# Reshaping a minibinder for arsenate reductase

The target is an arsenate reductase from an unclassified member of the Xanthomonadales. The site combines the enzyme's helices and loops and is largely polar, with charged side chains set among serines and threonines.

Target sequence: MRANDQPPVEMFGLEHCDTCKKARKWLATAGIAVRFSDYRQQPIAGEQLKAWGTELGWEALVNRSGTTWRNLLPQRQHPGTAAEYVLLVRENPSLLRRPILLVDGKVTLGFSHGLYEKLFA

The starting minibinder has 64 residues, forming two helices joined by a loop.

Starting sequence: NKEEKEILELKIKLDDMIDDLTDSIVGGWDISGKEVIERIKRIEAAADELIYKINKYIKSVFLQ

Predicted complex (target, then binder):
Amino acid sequence: MRANDQPPVEMFGLEHCDTCKKARKWLATAGIAVRFSDYRQQPIAGEQLKAWGTELGWEALVNRSGTTWRNLLPQRQHPGTAAEYVLLVRENPSLLRRPILLVDGKVTLGFSHGLYEKLFA
Amino acid sequence: NKEEKEILELKIKLDDMIDDLTDSIVGGWDISGKEVIERIKRIEAAADELIYKINKYIKSVFLQ
């Protein structure tokens, strides 16, 4: 990435979650400014969630490994439309995999040192 | 009421912490065994605080 052409960086997540804290620390250490939005305090618009689900796939966007997913009624675990996925995530924000990083319109989910090193190489 | 709101907020925070940890482990993000232990301790502390507030609420509404 050229020094004079750095695109803006936005991150969506939950401020108290350790994975989001790690990602923010990595960016700070790398000297990369980020606009962080906590999506329980500033809910993500349904249209934006639908766009991400369409682009990335809902299996990539939705965390099914936790207790929030396991405690859903069984039929809620089989959403059939994008609208059903959007409702599910808005009702249960913890299901949204985080952090969600936007760099020049490109969406990246989650955090690892390797992932971010490649993204900002 | 205020006490019920506090209980709900702690429960929400606890759920977020647990879901974040399980996604980190299953999703293959960078996480060491030491970090897992430390996150479990923070989860335990949050659960203890929630249990304390629930017990206090029960005493104020249902027992005395």

Every structure and binding outcome here is computed rather than measured. Each step makes replacements in the working design, the best binder so far, and is judged against it.

## 1. Asp19→Glu/Val26→Ile

Does Asp19→Glu/Val26→Ile weaken binding?

Result: Yes, predicted binding is far weaker.

In the binder's first helix, Asp19 hydrogen-bonds to the target's Asn63, Thr67, Thr68 and Ser94, while Val26 rests against target Ser65. The variant has no reliable modelled placement. Glutamate keeps the charge but may overshoot this polar cluster, though either replacement could be responsible.

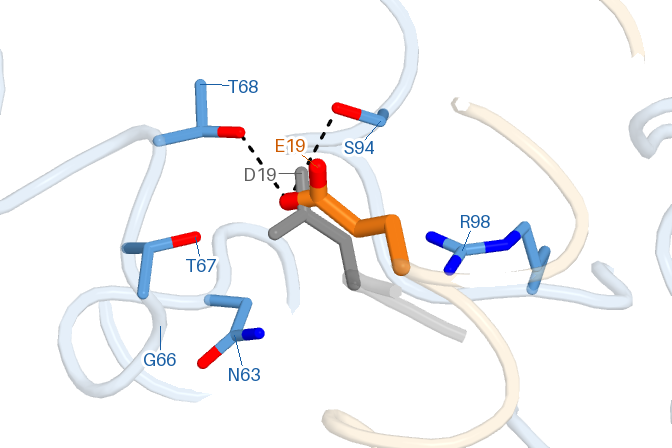
Asp19→Glu near target Asn63, Thr67, Thr68 and Ser94, with the old side chain gray, the new one orange and target residues blue. In every panel, a dashed line is a polar contact in that particular model; the discussion ignores those that don't recur across predictions.

## 2. Lys13→Asp/Arg42→Ile

True or false: Lys13→Asp/Arg42→Ile weakens binding?

Result: True, according to the prediction.

Binder Lys13 lies against target His16, and Arg42, on the binder's second helix, forms a salt bridge with target Asp18. Neither new residue holds a contact, and binder Ile12 loses touch with target Arg40. Removing positive charge near an acidic target residue is a plausible cost.

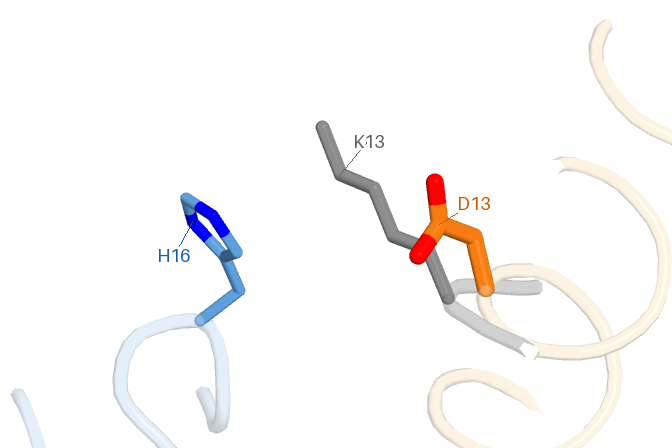
Lys13→Asp beside target His16.

## 3. Ile18→Asn/Asp19→Asn

What does Ile18→Asn/Asp19→Asn do to affinity?

Result: It lowers predicted affinity sharply.

Binder Ile18 only grazes target Thr67, so it has little contact to lose. Binder Asn19 still hydrogen-bonds to target Ser94 but gives up Asn63, Thr67 and Thr68. Asparagine matches aspartate in size, which suggests this pocket favors a charged hydrogen-bond acceptor.

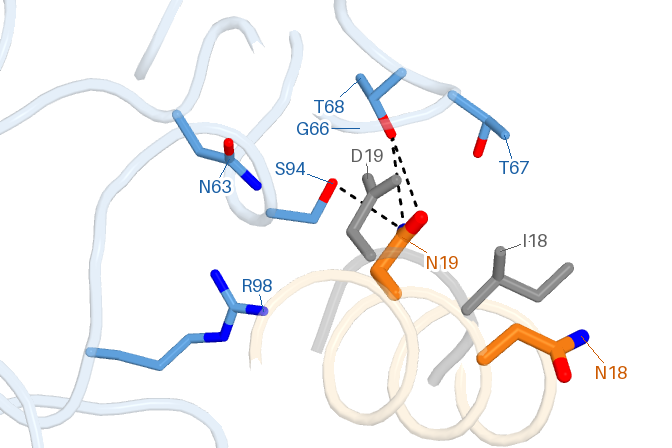
Asp19→Asn and Ile18→Asn near target Asn63, Thr67, Thr68 and Ser94.

## 4. Trp29→Glu/Arg42→Asn

What affinity change is expected for Trp29→Glu/Arg42→Asn?

Result: A large predicted decrease.

Trp29, in the binder's loop, leans on target Gly110. This pair removes that ring along with the charge binder Arg42 offers target Asp18. No dependable complex emerges, so the two losses cannot be weighed separately.

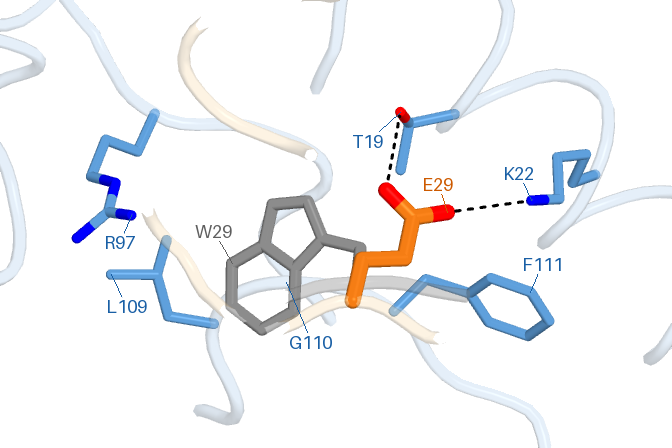
Trp29→Glu near target Arg97, Gly110 and Phe111.

## 5. Asp20→Glu/Ser24→Pro

Does Asp20→Glu/Ser24→Pro help, hurt or make no difference?

Result: It hurts predicted binding.

Binder Glu20 keeps the aspartate's contact with target Cys17 and its hydrogen bonds to target Thr19 and the Asp18 backbone. Binder Pro24, however, loses the serine's hydrogen bond to that threonine. Proline also lacks a backbone NH and may distort the helix, which would fit the rearranged contacts nearby.

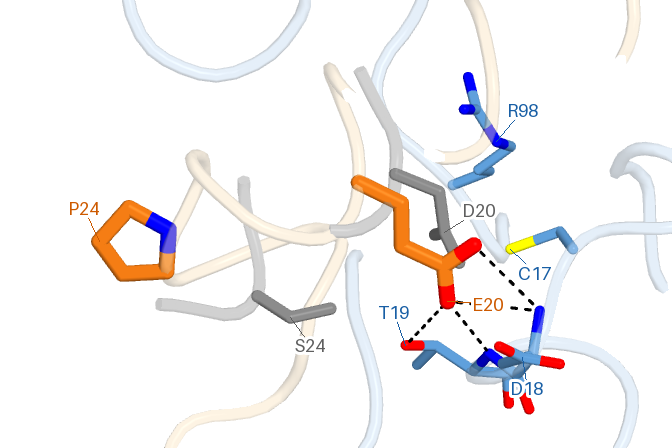
Asp20→Glu and Ser24→Pro near target Cys17, Asp18 and Thr19.

## 6. Asp15→Arg/Asp30→Ala

How is Asp15→Arg/Asp30→Ala expected to compare with the working design?

Result: Binding is likely to be greatly impaired.

Binder Asp15 merely brushes the target, whereas Asp30, in the binder's loop, touches target Ser112 and hydrogen-bonds to Lys22 and His113. Alanine cannot make side-chain hydrogen bonds, and arginine adds bulk and reverses a charge. Either could explain why the variant finds no convincing pose.

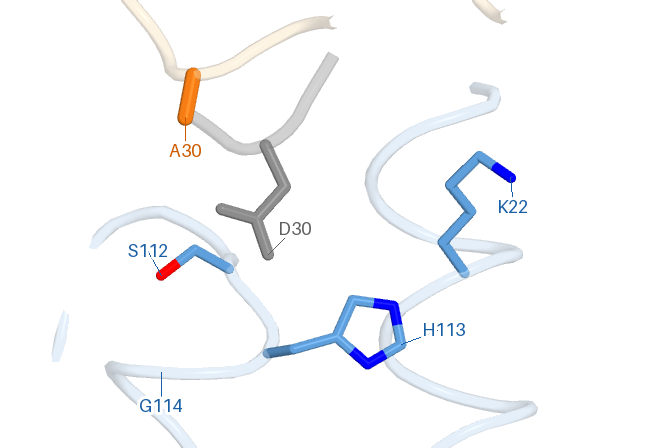
Asp30→Ala near target Lys22, Ser112 and His113.

## 7. Ile12→Asn/Glu35→Lys

Does Ile12→Asn/Glu35→Lys make this a weaker binder?

Result: Yes, it is predicted to be weaker.

Binder Asn12 sits against target Arg40, as isoleucine does. On the binder's second helix, Lys35 loses the glutamate's salt bridge to target Lys22 and scarcely reaches it. Turning an attraction into a repulsion seems the likelier cause.

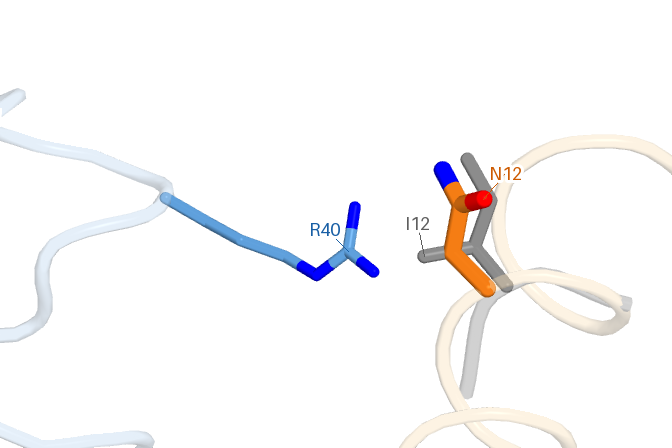
Ile12→Asn beside target Arg40.

## 8. Asp20→Glu/Arg39→Leu

True or false: Asp20→Glu/Arg39→Leu weakens binding?

Result: True, and by a wide predicted margin.

Binder Arg39 forms a salt bridge with target Asp18, which leucine cannot do. The variant's placement is uncertain. Since binder Glu20 keeps its contacts in step 5, suspicion falls on the missing arginine, which may offset the like charges of binder Asp20 and target Asp18.

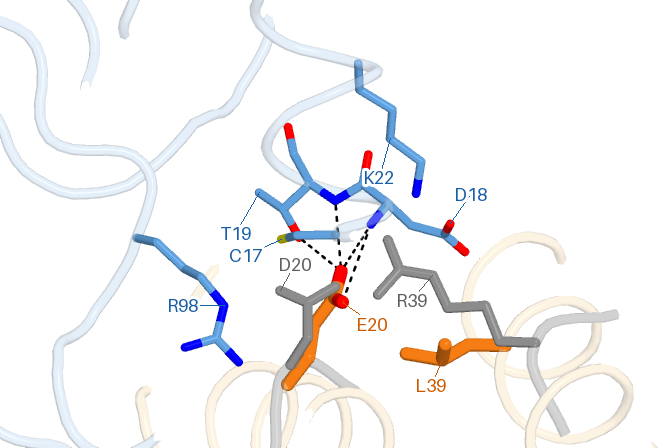
Asp20→Glu and Arg39→Leu near target Asp18, Thr19 and Lys22.

## 9. Asp16→Tyr/Asp23→Tyr

What does Asp16→Tyr/Asp23→Tyr do to affinity?

Result: Computed affinity drops steeply.

Binder Asp16 pairs with target Arg40 and hydrogen-bonds to His16, Ser94 and Arg98. Binder Asp23 pairs with target Arg97. Tyrosines put large neutral rings in place of these compact acids, probably sacrificing both charge pairing and fit, and no trustworthy pose results.

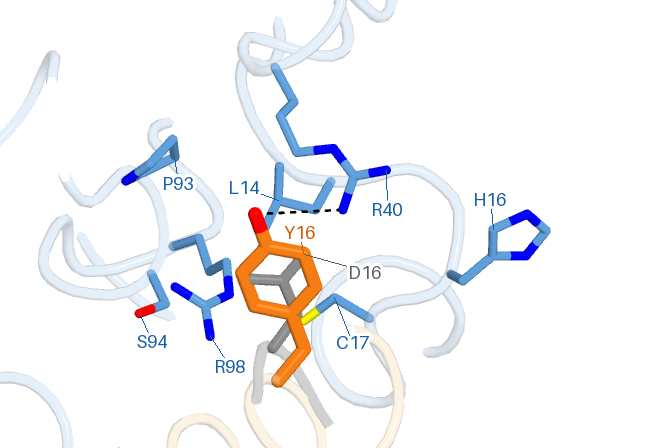
Asp16→Tyr among target Leu14, His16, Arg40, Ser94 and Arg98.

## 10. Asp15→His/Asp19→Leu

What affinity change is expected for Asp15→His/Asp19→Leu?

Result: A large decrease is predicted.

Binder His15 makes no lasting contact. Binder Leu19 nestles against target Ser94 and Arg98 but loses all the aspartate's hydrogen bonds. Even with a new salt bridge from binder Asp23 to target Arg98, nonpolar packing appears a poor substitute in this polar pocket.

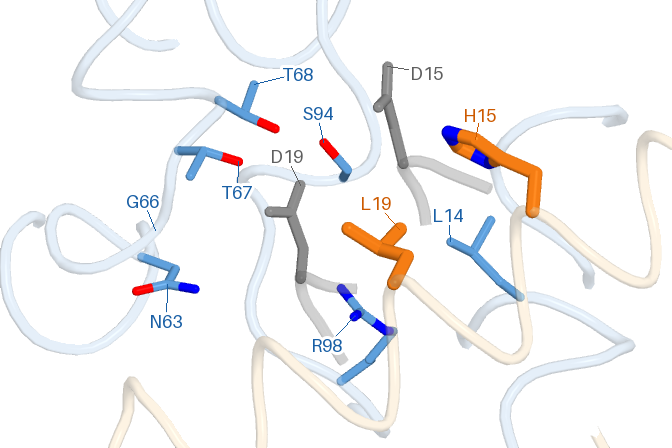
Asp19→Leu and Asp15→His near target Thr67, Thr68, Ser94 and Arg98.

## 11. Arg39→Met/Arg42→Tyr

Does Arg39→Met/Arg42→Tyr help, hurt or make no difference?

Result: It hurts badly in the prediction.

Both binder arginines form salt bridges with target Asp18. Methionine and tyrosine supply bulk without charge, and the complex can no longer be modelled with confidence. The target's carboxylate seems to need a positive partner.

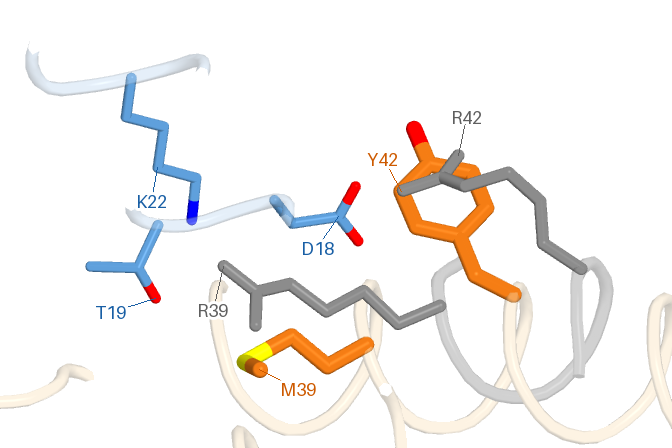
Arg39→Met and Arg42→Tyr near target Asp18, Thr19 and Lys22.

## 12. Ser24→Val/Arg42→Ala

How is Ser24→Val/Arg42→Ala expected to compare with the working design?

Result: Binding is likely to be much poorer.

Valine lacks the hydroxyl that binder Ser24 offers target Thr19, and alanine cannot replace binder Arg42's salt bridge to target Asp18. Both polar links are presumably lost, though the pose is too uncertain to inspect.

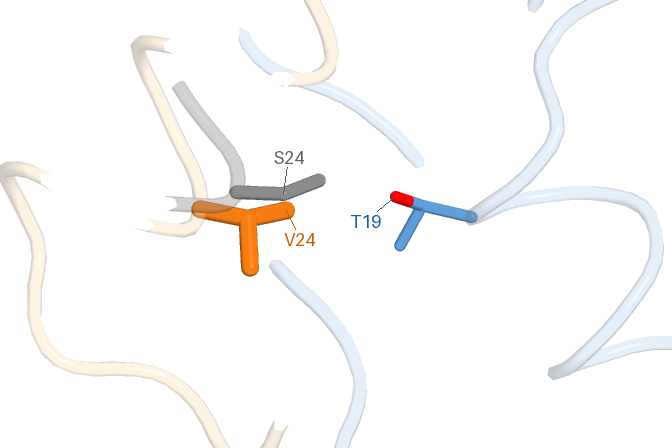
Ser24→Val beside target Thr19.

## 13. Ile12→Val/Asp20→Ser

Does Ile12→Val/Asp20→Ser weaken binding?

Result: Yes, the predicted weakening is severe.

Valine trims binder Ile12 where it meets target Arg40. Serine removes binder Asp20's carboxylate, and no credible pose remains. Although that acid sits near target Asp18, its hydrogen bonds to the target backbone and Thr19 may outweigh the repulsion.

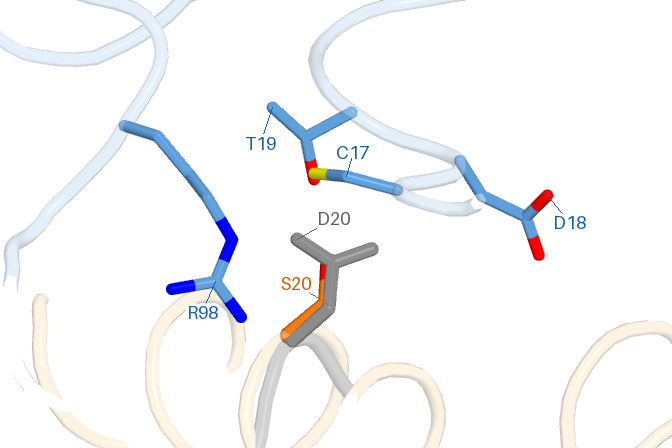
Asp20→Ser near target Cys17, Asp18 and Thr19.

## 14. Glu3→Leu/Leu8→Glu

True or false: Glu3→Leu/Leu8→Glu weakens binding?

Result: False, predicted binding is stronger, and this becomes the working design.

Both positions lie early in the binder's first helix, with no steady target contact before or after. Elsewhere, binder Asp15 and Ile18 settle against target Thr67, and binder Asp19 against target Gly66, while binder Thr22 and Asp23 lose backbone-mediated hydrogen bonds to target Ser65. The helix may seat differently, but the contacts do not clearly explain the gain.

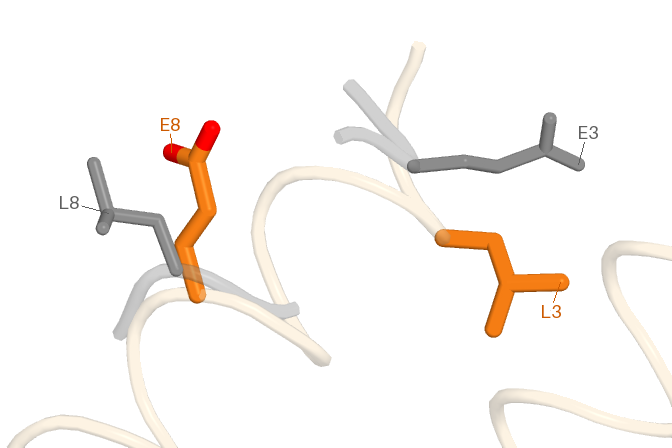
Glu3→Leu and Leu8→Glu, with no target residue close enough to draw.

## 15. Lys13→Asn/Thr22→Val

What does Lys13→Asn/Thr22→Val do to affinity?

Result: Nothing meaningful; predicted affinity holds steady, and the pair is not kept.

Binder Asn13 retains only a glancing contact with target His16. Binder Val22 lies against target Ser65 and Gly66, which the threonine now only skims. The changes may cancel, or both positions may simply be tolerant.

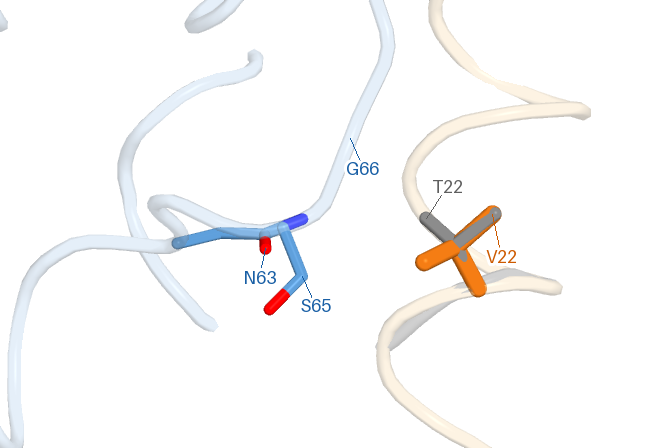
Thr22→Val near target Asn63, Ser65 and Gly66.

## 16. Asp16→Leu/Ile18→Leu

What affinity change is expected for Asp16→Leu/Ile18→Leu?

Result: A steep predicted decrease.

Binder Leu16 still touches target Leu14 but loses the aspartate's hydrogen bonds and its salt bridge to target Arg40. Binder Leu18 loses contact with target Thr67. Binder Glu9 picks up target Arg40, yet this apparently cannot replace the polar network.

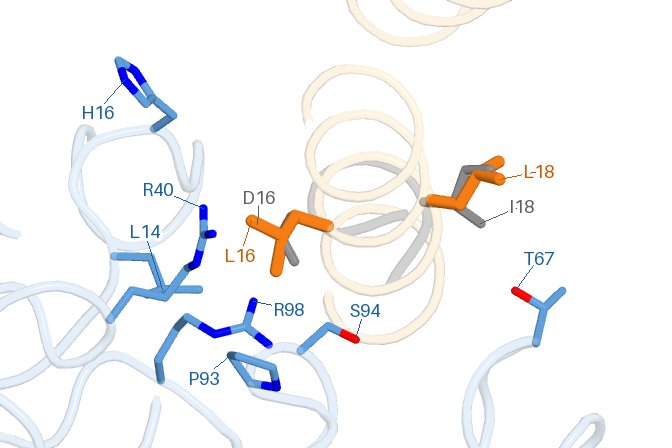
Asp16→Leu and Ile18→Leu near target Leu14, His16, Arg40 and Thr67.

## 17. Ser24→Gln/Gly27→His

Does Ser24→Gln/Gly27→His help, hurt or make no difference?

Result: It helps predicted binding, and both replacements join the working design.

At the end of the binder's first helix, Gln24 keeps the hydrogen bond to target Thr19 and also reaches the target's Phe111 backbone. Binder His27 rests on target Arg97, which glycine hardly touches. Binder Arg39 gains a hydrogen bond to target Thr19, while binder Val26 and Trp29 lose their packing. Longer polar side chains seem to suit this edge, though neither is tested alone.

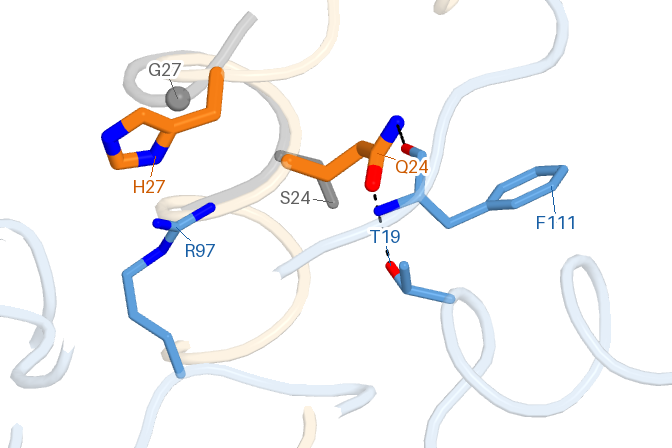
Ser24→Gln and Gly27→His near target Thr19, Arg97 and Phe111.

## 18. Lys11→Asp/Ile51→Gln

How is Lys11→Asp/Ile51→Gln expected to compare with the working design?

Result: Binding is likely to be impaired.

Neither binder position holds a target contact before or after, so the interface offers no explanation. Aspartate is a poor helix former and glutamine is more polar than isoleucine, so the binder's own fold may suffer.

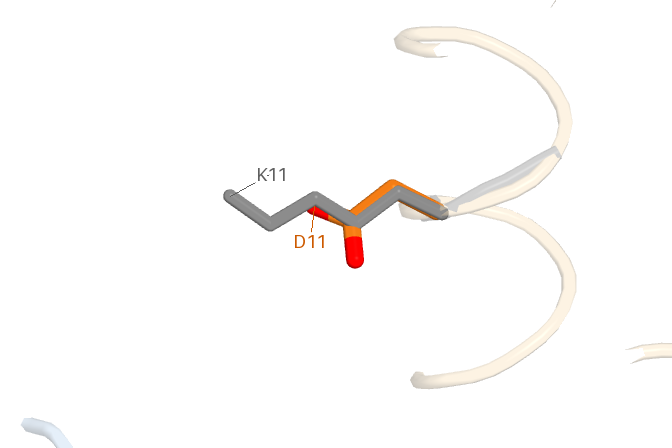
Lys11→Asp, with no target residue close enough to draw.

## 19. Arg42→Lys/Phe62→Ile

Does Arg42→Lys/Phe62→Ile weaken binding?

Result: No, predicted binding is essentially unchanged, and the working design stays as it is.

Binder Lys42 preserves the salt bridge to target Asp18, and binder position 62 remains out of contact. Every pair with an uncharged residue at binder position 42 fares worse, suggesting that positive charge matters more than arginine's shape.

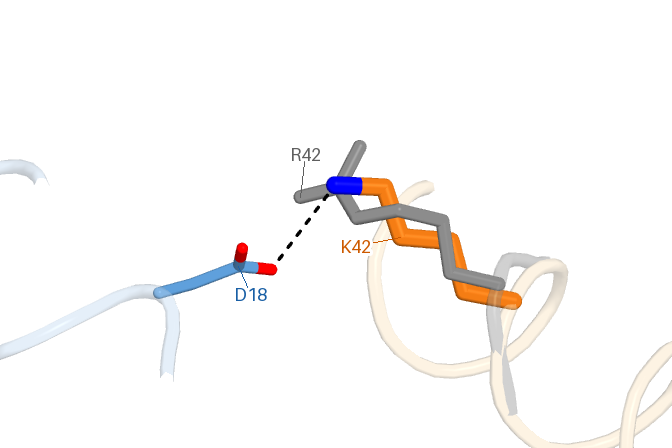
Arg42→Lys beside target Asp18.

## What this target wants

The best design comes from step 17 and carries Glu3→Leu/Leu8→Glu/Ser24→Gln/Gly27→His. It is predicted to bind far better than the start, with a confidently modelled interface.

Final sequence: NKLEKEIEELKIKLDDMIDDLTDQIVHGWDISGKEVIERIKRIEAAADELIYKINKYIKSVFLQ

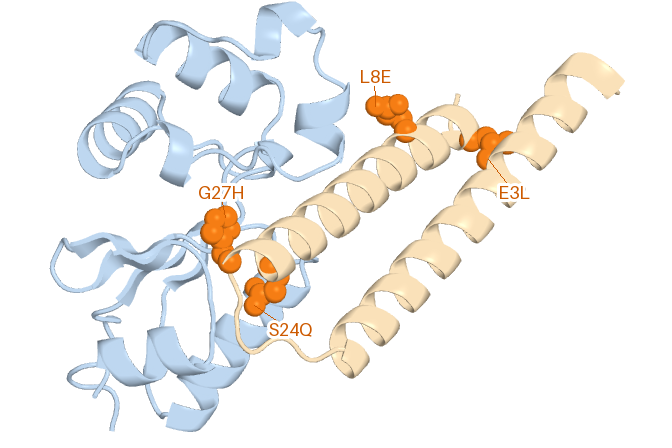
The final complex, with the target pale blue, the binder pale orange and side chains that differ from the start as orange spheres.

Because replacements come in pairs, lessons about single positions are inferences. The predictions favor short acids along the binder's first helix: Asp16 for target Arg40 and His16, Asp19 for target Thr67, Thr68 and Ser94, Asp20 for target Thr19 and the adjoining backbone, and Asp23 for target Arg97. Binder Gln24 and His27 extend this face with polar reach and packing.

Beyond that helix, the predictions favor binder Asp30 near target His113, binder Glu35 opposite target Lys22, and positive side chains at binder positions 39 and 42 beside target Asp18, with lysine tolerated at 42. They disfavor neutralizing or lengthening the central aspartates, reversing paired charges, and placing proline or valine at binder position 24. Positions away from the interface also deserve care, since changes there can move predicted binding either way.